Student: The target is bacterial tRNA pseudouridine synthase B: MSSENPIHDCSHSTALPSQTNAGGSSSACNPKFGFLNIYKPKGMTSHDVVARLRKLTGIKQIGHTGTLDPFAEGVLPVCIGKATRLIEYLADDKEYIATIQFGSNTTTYDIEGEISATFDKNVNSQEVIEALKSFEGEISQLPPLYSAIKVKGKKLYEYARKGEKIEIHPRQVTIHKIELKDFDEEHQTARILISCSKGTYIRSIAFDLGKILNCGGHLIKLIRTKAGRFSIDKSVQLEGINVEEHIINPLEILELPAIEITQSEHERILHGQFLQNKTSKCVDFLILIYNNSISAIGTADGDKILVKKVFDTL

The starting design is a 65-residue minibinder: MSLELLTQEEQEALDFAVQMEFQEEMDEADEEGNTEEYWRLYKEWKEVVGALAREYAALKAKAGL

Backbone model:
Amino acid sequence: MSSENPIHDCSHSTALPSQTNAGGSSSACNPKFGFLNIYKPKGMTSHDVVARLRKLTGIKQIGHTGTLDPFAEGVLPVCIGKATRLIEYLADDKEYIATIQFGSNTTTYDIEGEISATFDKNVNSQEVIEALKSFEGEISQLPPLYSAIKVKGKKLYEYARKGEKIEIHPRQVTIHKIELKDFDEEHQTARILISCSKGTYIRSIAFDLGKILNCGGHLIKLIRTKAGRFSIDKSVQLEGINVEEHIINPLEILELPAIEITQSEHERILHGQFLQNKTSKCVDFLILIYNNSISAIGTADGDKILVKKVFDTL
Amino acid sequence: MSLELLTQEEQEALDFAVQMEFQEEMDEADEEGNTEEYWRLYKEWKEVVGALAREYAALKAKAGL
Repeated sequence: MSSENPIHDCSHSTALPSQTNAGGSSSACNPKFGFLNIYKPKGMTSHDVVARLRKLTGIKQIGHTGTLDPFAEGVLPVCIGKATRLIEYLADDKEYIATIQFGSNTTTYDIEGEISATFDKNVNSQEVIEALKSFEGEISQLPPLYSAIKVKGKKLYEYARKGEKIEIHPRQVTIHKIELKDFDEEHQTARILISCSKGTYIRSIAFDLGKILNCGGHLIKLIRTKAGRFSIDKSVQLEGINVEEHIINPLEILELPAIEITQSEHERILHGQFLQNKTSKCVDFLILIYNNSISAIGTADGDKILVKKVFDTL
Repeated sequence: MSLELLTQEEQEALDFAVQMEFQEEMDEADEEGNTEEYWRLYKEWKEVVGALAREYAALKAKAGL
């Protein structure tokens, strides 16, 4: 009974005789427009998931919202149809469970690389918990010796990569939460929950943790448990998927303010015209809803709503 | 040309920069749906980081360390 929202209650009180055609009127879901919360298995690229869904659906306009490489598994949000144009409006923070092996570094910062250093020191869970505190908050994933590697390291890099130039850019990321979830003292492994901003390079956290602890460290498993509002507990396996049963209406995911528009206003939008701003508010991005579907994204500024993107999904 | 031995911290900074460069290139290839380029970059990445580790070790050995 938590659905006491008056906007959501579209029930009718009168049942008609049984022999109406189609028991199901189209609800808010268009199987050619929306999102899928896919569990990407280890070993596939993110594009492999997209490609398989293109084959299954016959829809060419399918994309994903942020690469999860073959080493990793877990949540991969997929956009179907014109929902690809909604990616920029999605929340994009991430959550991971990372398994870190202490005792050695590798050339790739993960188990797939060559061992580059080994250490004799063992650590305990309290030492790991204490070290994790240094990652909380805003951090820069920028090499501290930037100018030195531009001079000394450039020739070595160019030798190894057949003359390619290296460009180094600061990466400011936010670690919202980082917690030890499990520690195996015998095998010297830690399972760590990491909630972070987009673009956080988890392999480097494994390396840096090993450095702080003076024991070395590299990533041996990575599971993305959350991407924005998409969570692993709601994710769907790619094998045997029924897309129509699992497609998510963008209105359920987008966190933008929304208003309902009339048929007349919808017609104006389809012809590229602005609307009168009856909200009395300035809103950078506003969802315009018609017939329980996203009609457009607009900007409310002053007395007008200017249309940014139009979705004629009907 | 003469390749210089890096300090441990300088090698770590270079390794991080290499990881980030390849990650960006592979992410771009994946987003563009260029799977062949993705796996080419993946193989190149492993070759480059391995070569860097071996060159550093060789330079260290030549310096008597």

Where do they meet?

Tutor: The binder's two helices lie across a broad site that includes the target's T45 to H47, H64, T67, T107 to Y109, Y157 and Y201. All structures and outcomes here are computed, not measured.

Student: The binder's Q11 has no steady target contact. Is the Q11M variant a better binder than the starting design?

Tutor: No, they're predicted to be on par. Methionine rests against the target's L156, but that hydrophobic contact brings no evident gain. The starting design remains the incumbent, our best so far.

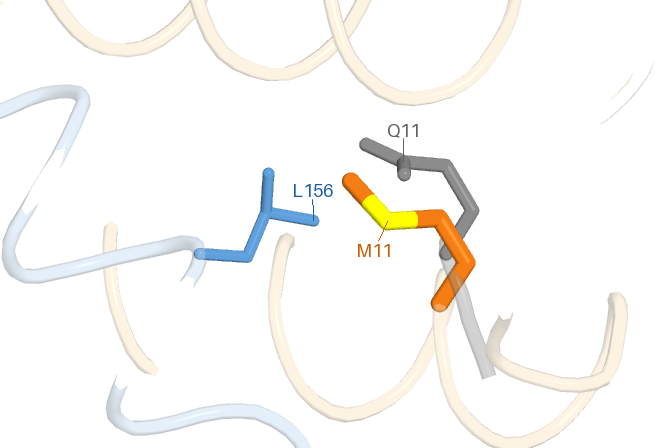
Q11M beside the target's L156, with the old side chain gray, the new one orange and target residues blue. The close-ups each come from a single predicted structure, whose polar contacts are dashed; a bond that most other predictions lack is treated as absent in the text.

Student: Explain what E10W+Y38K does to binding. The binder's E10 has no regular partner, while Y38, on helix 2, lies against the target's T45 and P70.

Tutor: It is predicted to impair binding severely, and no reliable pose emerges. Lysine may be a poor substitute for a ring lying against proline, though either swap could be responsible.

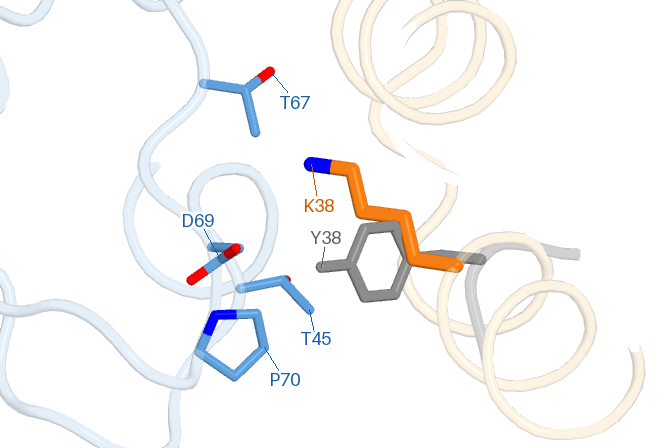
Y38K laid onto the earlier pose, with the target's T45, T67, D69 and P70.

Student: The binder's S2, in a loop, has no steady contact, and D27, on helix 1, touches the target's T67. Would S2N+D27R bind more weakly than the incumbent, or more strongly?

Tutor: More strongly, by prediction, so it becomes the incumbent. N2 makes a backbone-to-backbone hydrogen bond with the target's R161 and touches G163. R27 only grazes T67, and the binder's Q19 loses contact with the target's Y201. Anchoring the loop may help, but the swaps aren't separated here.

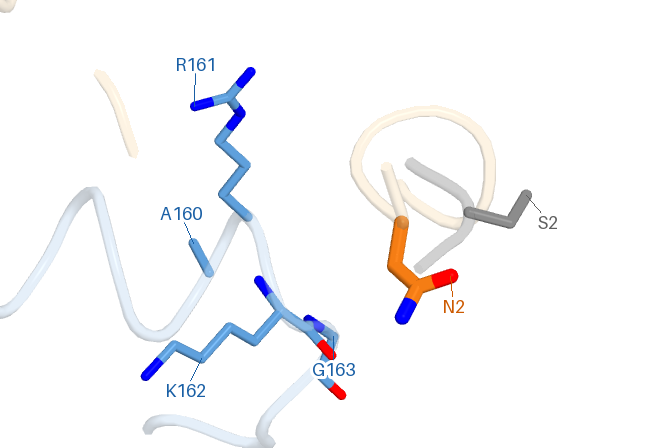
S2N with the old binder laid onto the new pose, beside the target's A160 to G163.

Student: Would G33S+K46V make the binder better? Its loop residue G33 brushes the target's H47, and K46, on helix 2, hydrogen-bonds to the backbone of the target's E112.

Tutor: Probably not; the prediction looks far worse, with no trustworthy placement. Valine's side chain cannot make that bond, and serine may strain a turn suited to glycine. Either could matter.

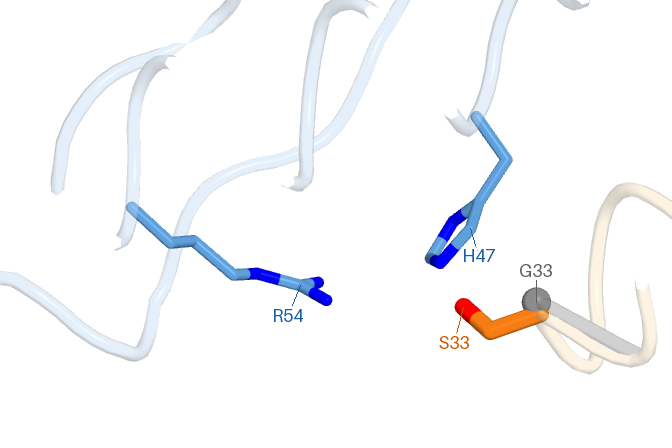
G33S laid onto the earlier pose, with the target's H47 and R54.

Student: For M20E+K46N, which way does binding move? The binder's M20, on helix 1, sits against the target's L142, R171 and Y201, and K46 has its bond to E112.

Tutor: Downward: predicted binding deteriorates sharply, and the pose is uncertain. A charge may be costly where methionine was packed, and asparagine may be too short to reach E112. Both variants that replace K46 fare badly, but neither isolates it.

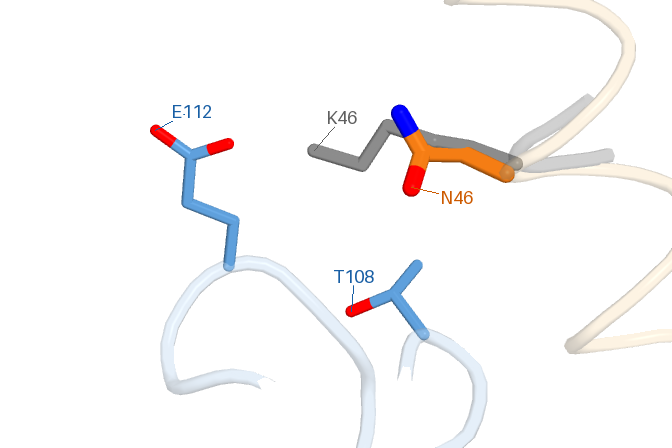
K46N laid onto the earlier pose, with the target's T108 and E112.

Student: On helix 1, the binder's Q19 hydrogen-bonds to the target's T107 backbone and touches Y109. Is the Q19N version better than the incumbent?

Tutor: Yes, it's predicted to be the better binder, and it is carried forward. N19 keeps both contacts. The binder's F16 gains a backbone hydrogen bond to the target's Y109, and K46 now touches the target's T108, although A13 leaves the target's P143. The shorter amide may let the helix settle closer while preserving the bond.

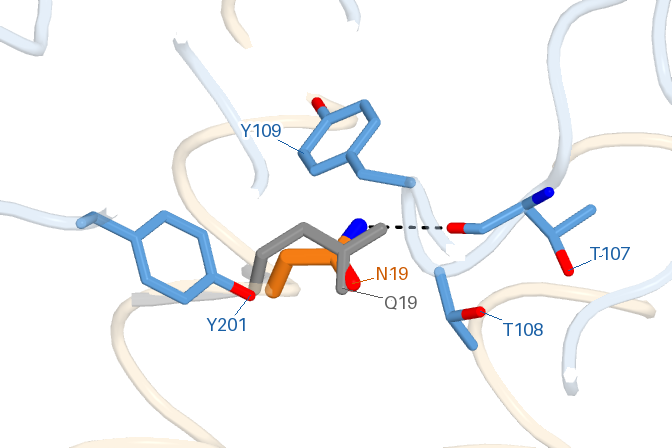
Q19N with the target's T107, T108, Y109 and Y201.

Student: What does M1E+N19I do to binding? The binder's M1, at the chain's tip, skims the target's R161, and N19 has the contacts you just described.

Tutor: It impairs predicted binding. I19 lies against the target's T108 and Y109 without bonding to T107. F16's backbone bond also goes, as does the salt bridge from the binder's R54 to the target's E114. The binder's opening loop, E1 included, gains contacts with the target's K152, L156 and Y159, apparently without making up the loss. Position 19 probably prefers a small amide, though M1E may share the blame.

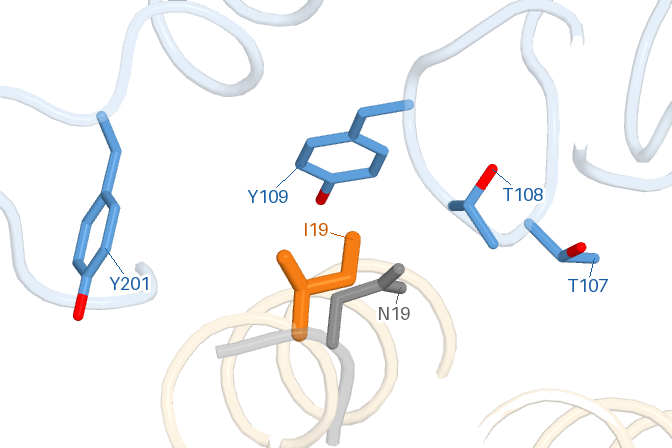
N19I with the target's T107, T108, Y109 and Y201.

Student: The binder's loop residue E4 has no steady partner, and E31, on helix 1, hardly reaches the target's T67. Would E4P+E31F bind more weakly or more strongly?

Tutor: Probably neither; the predictions are roughly equal, so the incumbent stays. P4 brushes the target's A160, R161 and G163, and F31 its H64 and T67. Such glancing contacts presumably bury too little to matter.

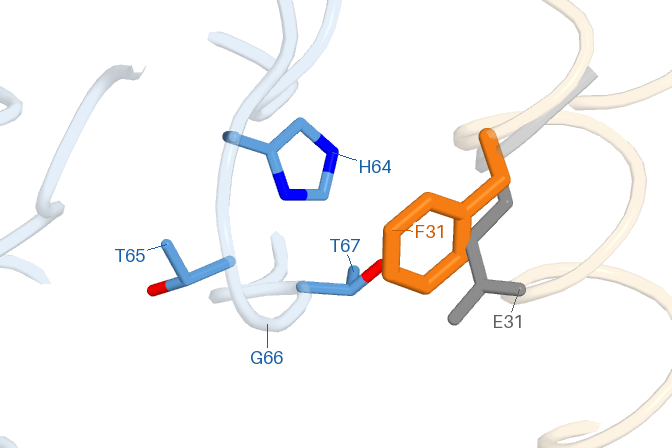
E31F with the target's H64 to T67.

Student: Would D15N+E31F+V48T improve the binder? On helix 1, D15 grazes the target's Y109 and E31 its T67. On helix 2, V48 rests on the target's Y157.

Tutor: Probably, yes; it is predicted to be better and becomes the incumbent. N15 hydrogen-bonds to the target's T107 backbone and to Y109. F31 has no steady contact, T48 only skims the target's Y157, A160 and R161, and K46 loses its contact with T108. Asparagine can donate hydrogen bonds where aspartate cannot, which is a plausible explanation, but no variant tests D15N alone.

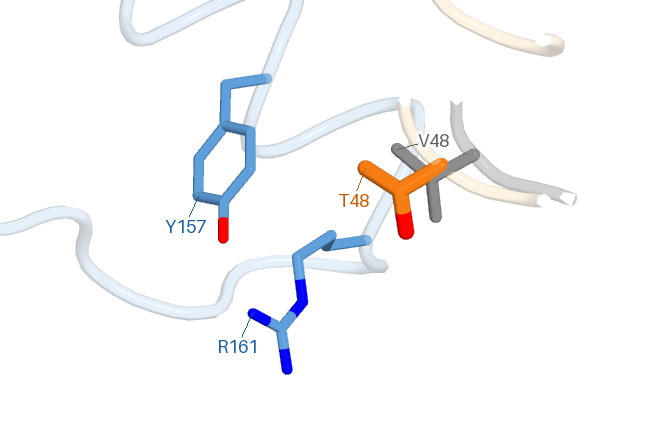
V48T with the target's Y157 and R161.

Student: The binder's R27 now leans on the target's T67. In which direction does the reversal R27D shift binding?

Tutor: In neither, by prediction, so R27 stays. Aspartate touches T67 too, and charge seems unimportant here. That hints that S2N drove the earlier gain, although the surrounding design has since changed.

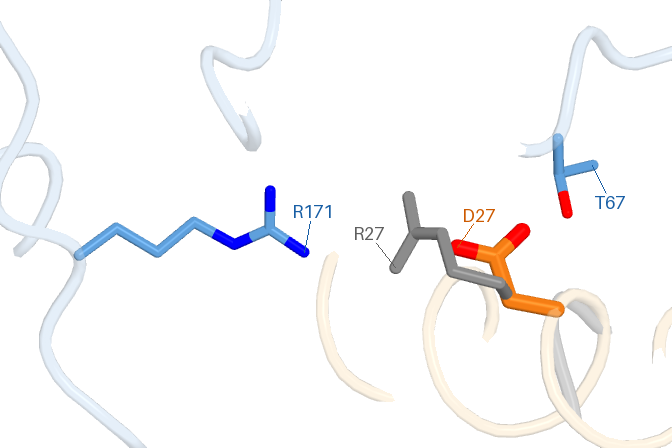
R27D with the target's T67 and R171.

Student: The binder's E21, on helix 1, just reaches the target's E167, and E55, on helix 2, lies against the target's Y159. Does E21T+E55V beat the incumbent?

Tutor: No, it's predicted to be a much poorer binder. The pose changes, and neither new residue keeps a steady target contact. Losing Y159 may contribute, and both replacements are beta-branched, which helices tend to dislike. The contacts alone don't explain so large a drop.

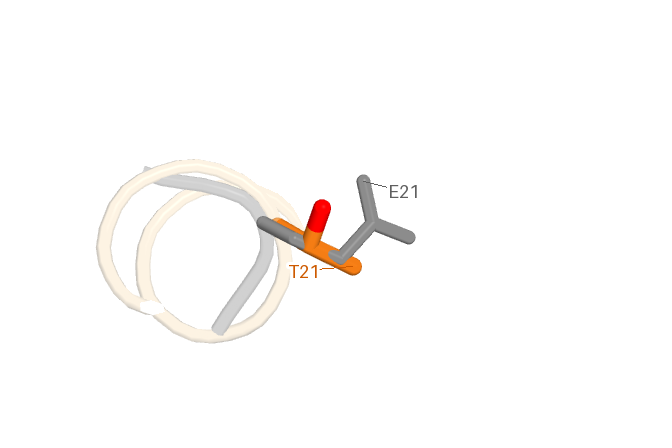
E21T with the old binder laid onto the new pose, and no target residue near enough to draw.

Student: Explain the effect of T7S, at a binder loop position with no regular target contact.

Tutor: It leaves predicted binding unchanged, and T7 stays. Serine finds no partner either, so the missing methyl group probably matters little.

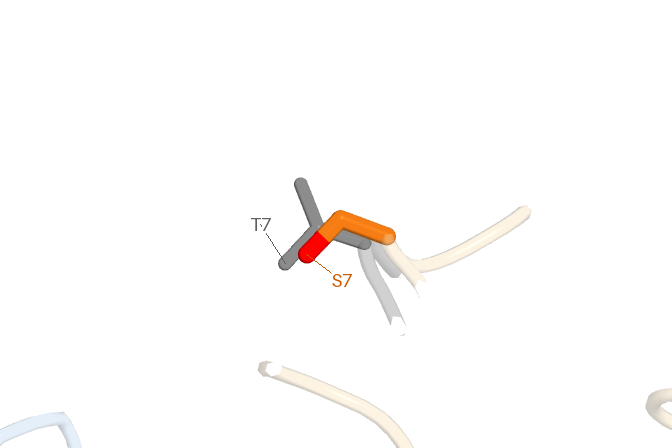
T7S, with no target residue near enough to draw.

Student: On helix 2, the binder's L52 nestles against the target's L156, Y157 and A160, while Y56 and K60 lack steady contacts. Would L52M+Y56Q+K60R weaken binding or strengthen it?

Tutor: Probably neither; computed binding is about equal, and the incumbent holds. M52 keeps only A160, while Q56 and R60 remain unengaged. This patch seems to tolerate another hydrophobic side chain.

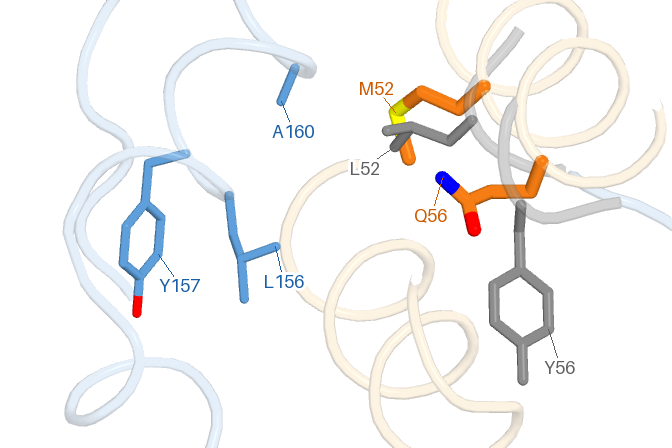
L52M and Y56Q with the target's L156, Y157 and A160.

Student: The binder's D30, on helix 1, hydrogen-bonds to the target's H64 and T67 and to the backbone of S46 and H47. Y42, on helix 2, bonds to the target's E112. Would D30A+Y42R make the binder better?

Tutor: Probably not; it looks far worse in the prediction, which finds no dependable pose. Alanine cannot reproduce aspartate's hydrogen-bond network, a likely cause, though Y42R could also hurt.

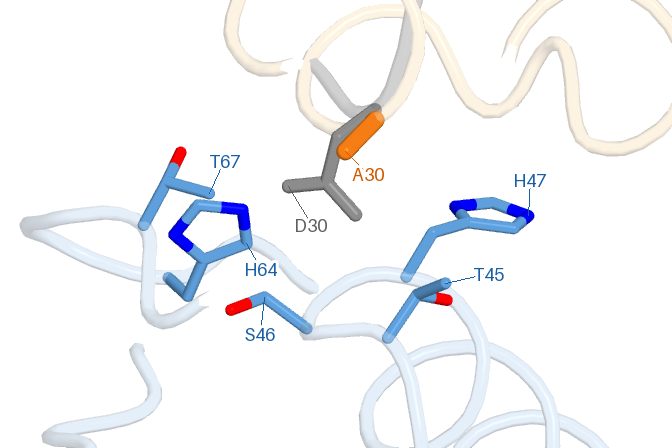
D30A with the target's T45, S46, H47, H64 and T67.

Student: Which design comes out best overall?

Tutor: The one carrying S2N+D15N+Q19N+D27R+E31F+V48T, predicted to bind far better than the start, with a confidently modelled interface: MNLELLTQEEQEALNFAVNMEFQEEMREADFEGNTEEYWRLYKEWKETVGALAREYAALKAKAGL

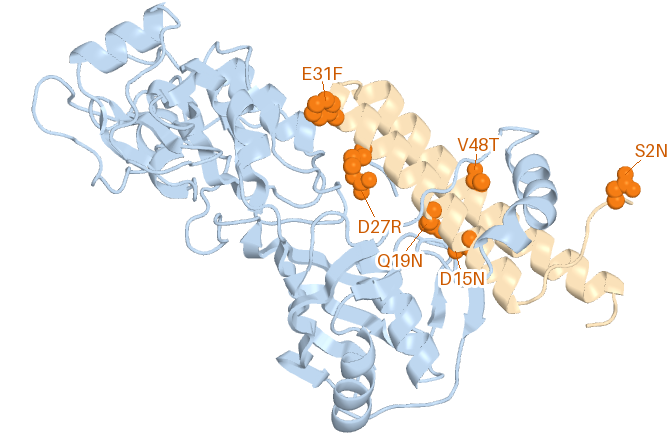
The final complex, with the target pale blue, the binder pale orange and side chains that differ from the start as orange spheres.

Student: So what does this target want from a binder?

Tutor: The predictions favor short amides facing the target's T107 backbone and Y109: asparagine at binder position 19 most clearly, and probably at 15. They also favor keeping the binder's D30 in its polar network, hydrophobic F16 and M20 against the target's Y109 and Y201 respectively, and aromatic Y38 and W39 on its T45 and P70. The binder's Y42 supplies a hydrogen bond to the target's E112, while E12 and R54 form salt bridges with the target's K211 and E114. Support for these retained residues comes only from modelled contacts or combined swaps.

Binder positions 7, 11 and 27 tolerate the swaps tried, and extra peripheral contacts don't reliably help. The predictions argue against trading position 19's hydrogen bond for hydrophobic bulk, and against the combinations that strip D30 or K46, put charge at 20 or 38, or place beta-branched residues at 21 and 55.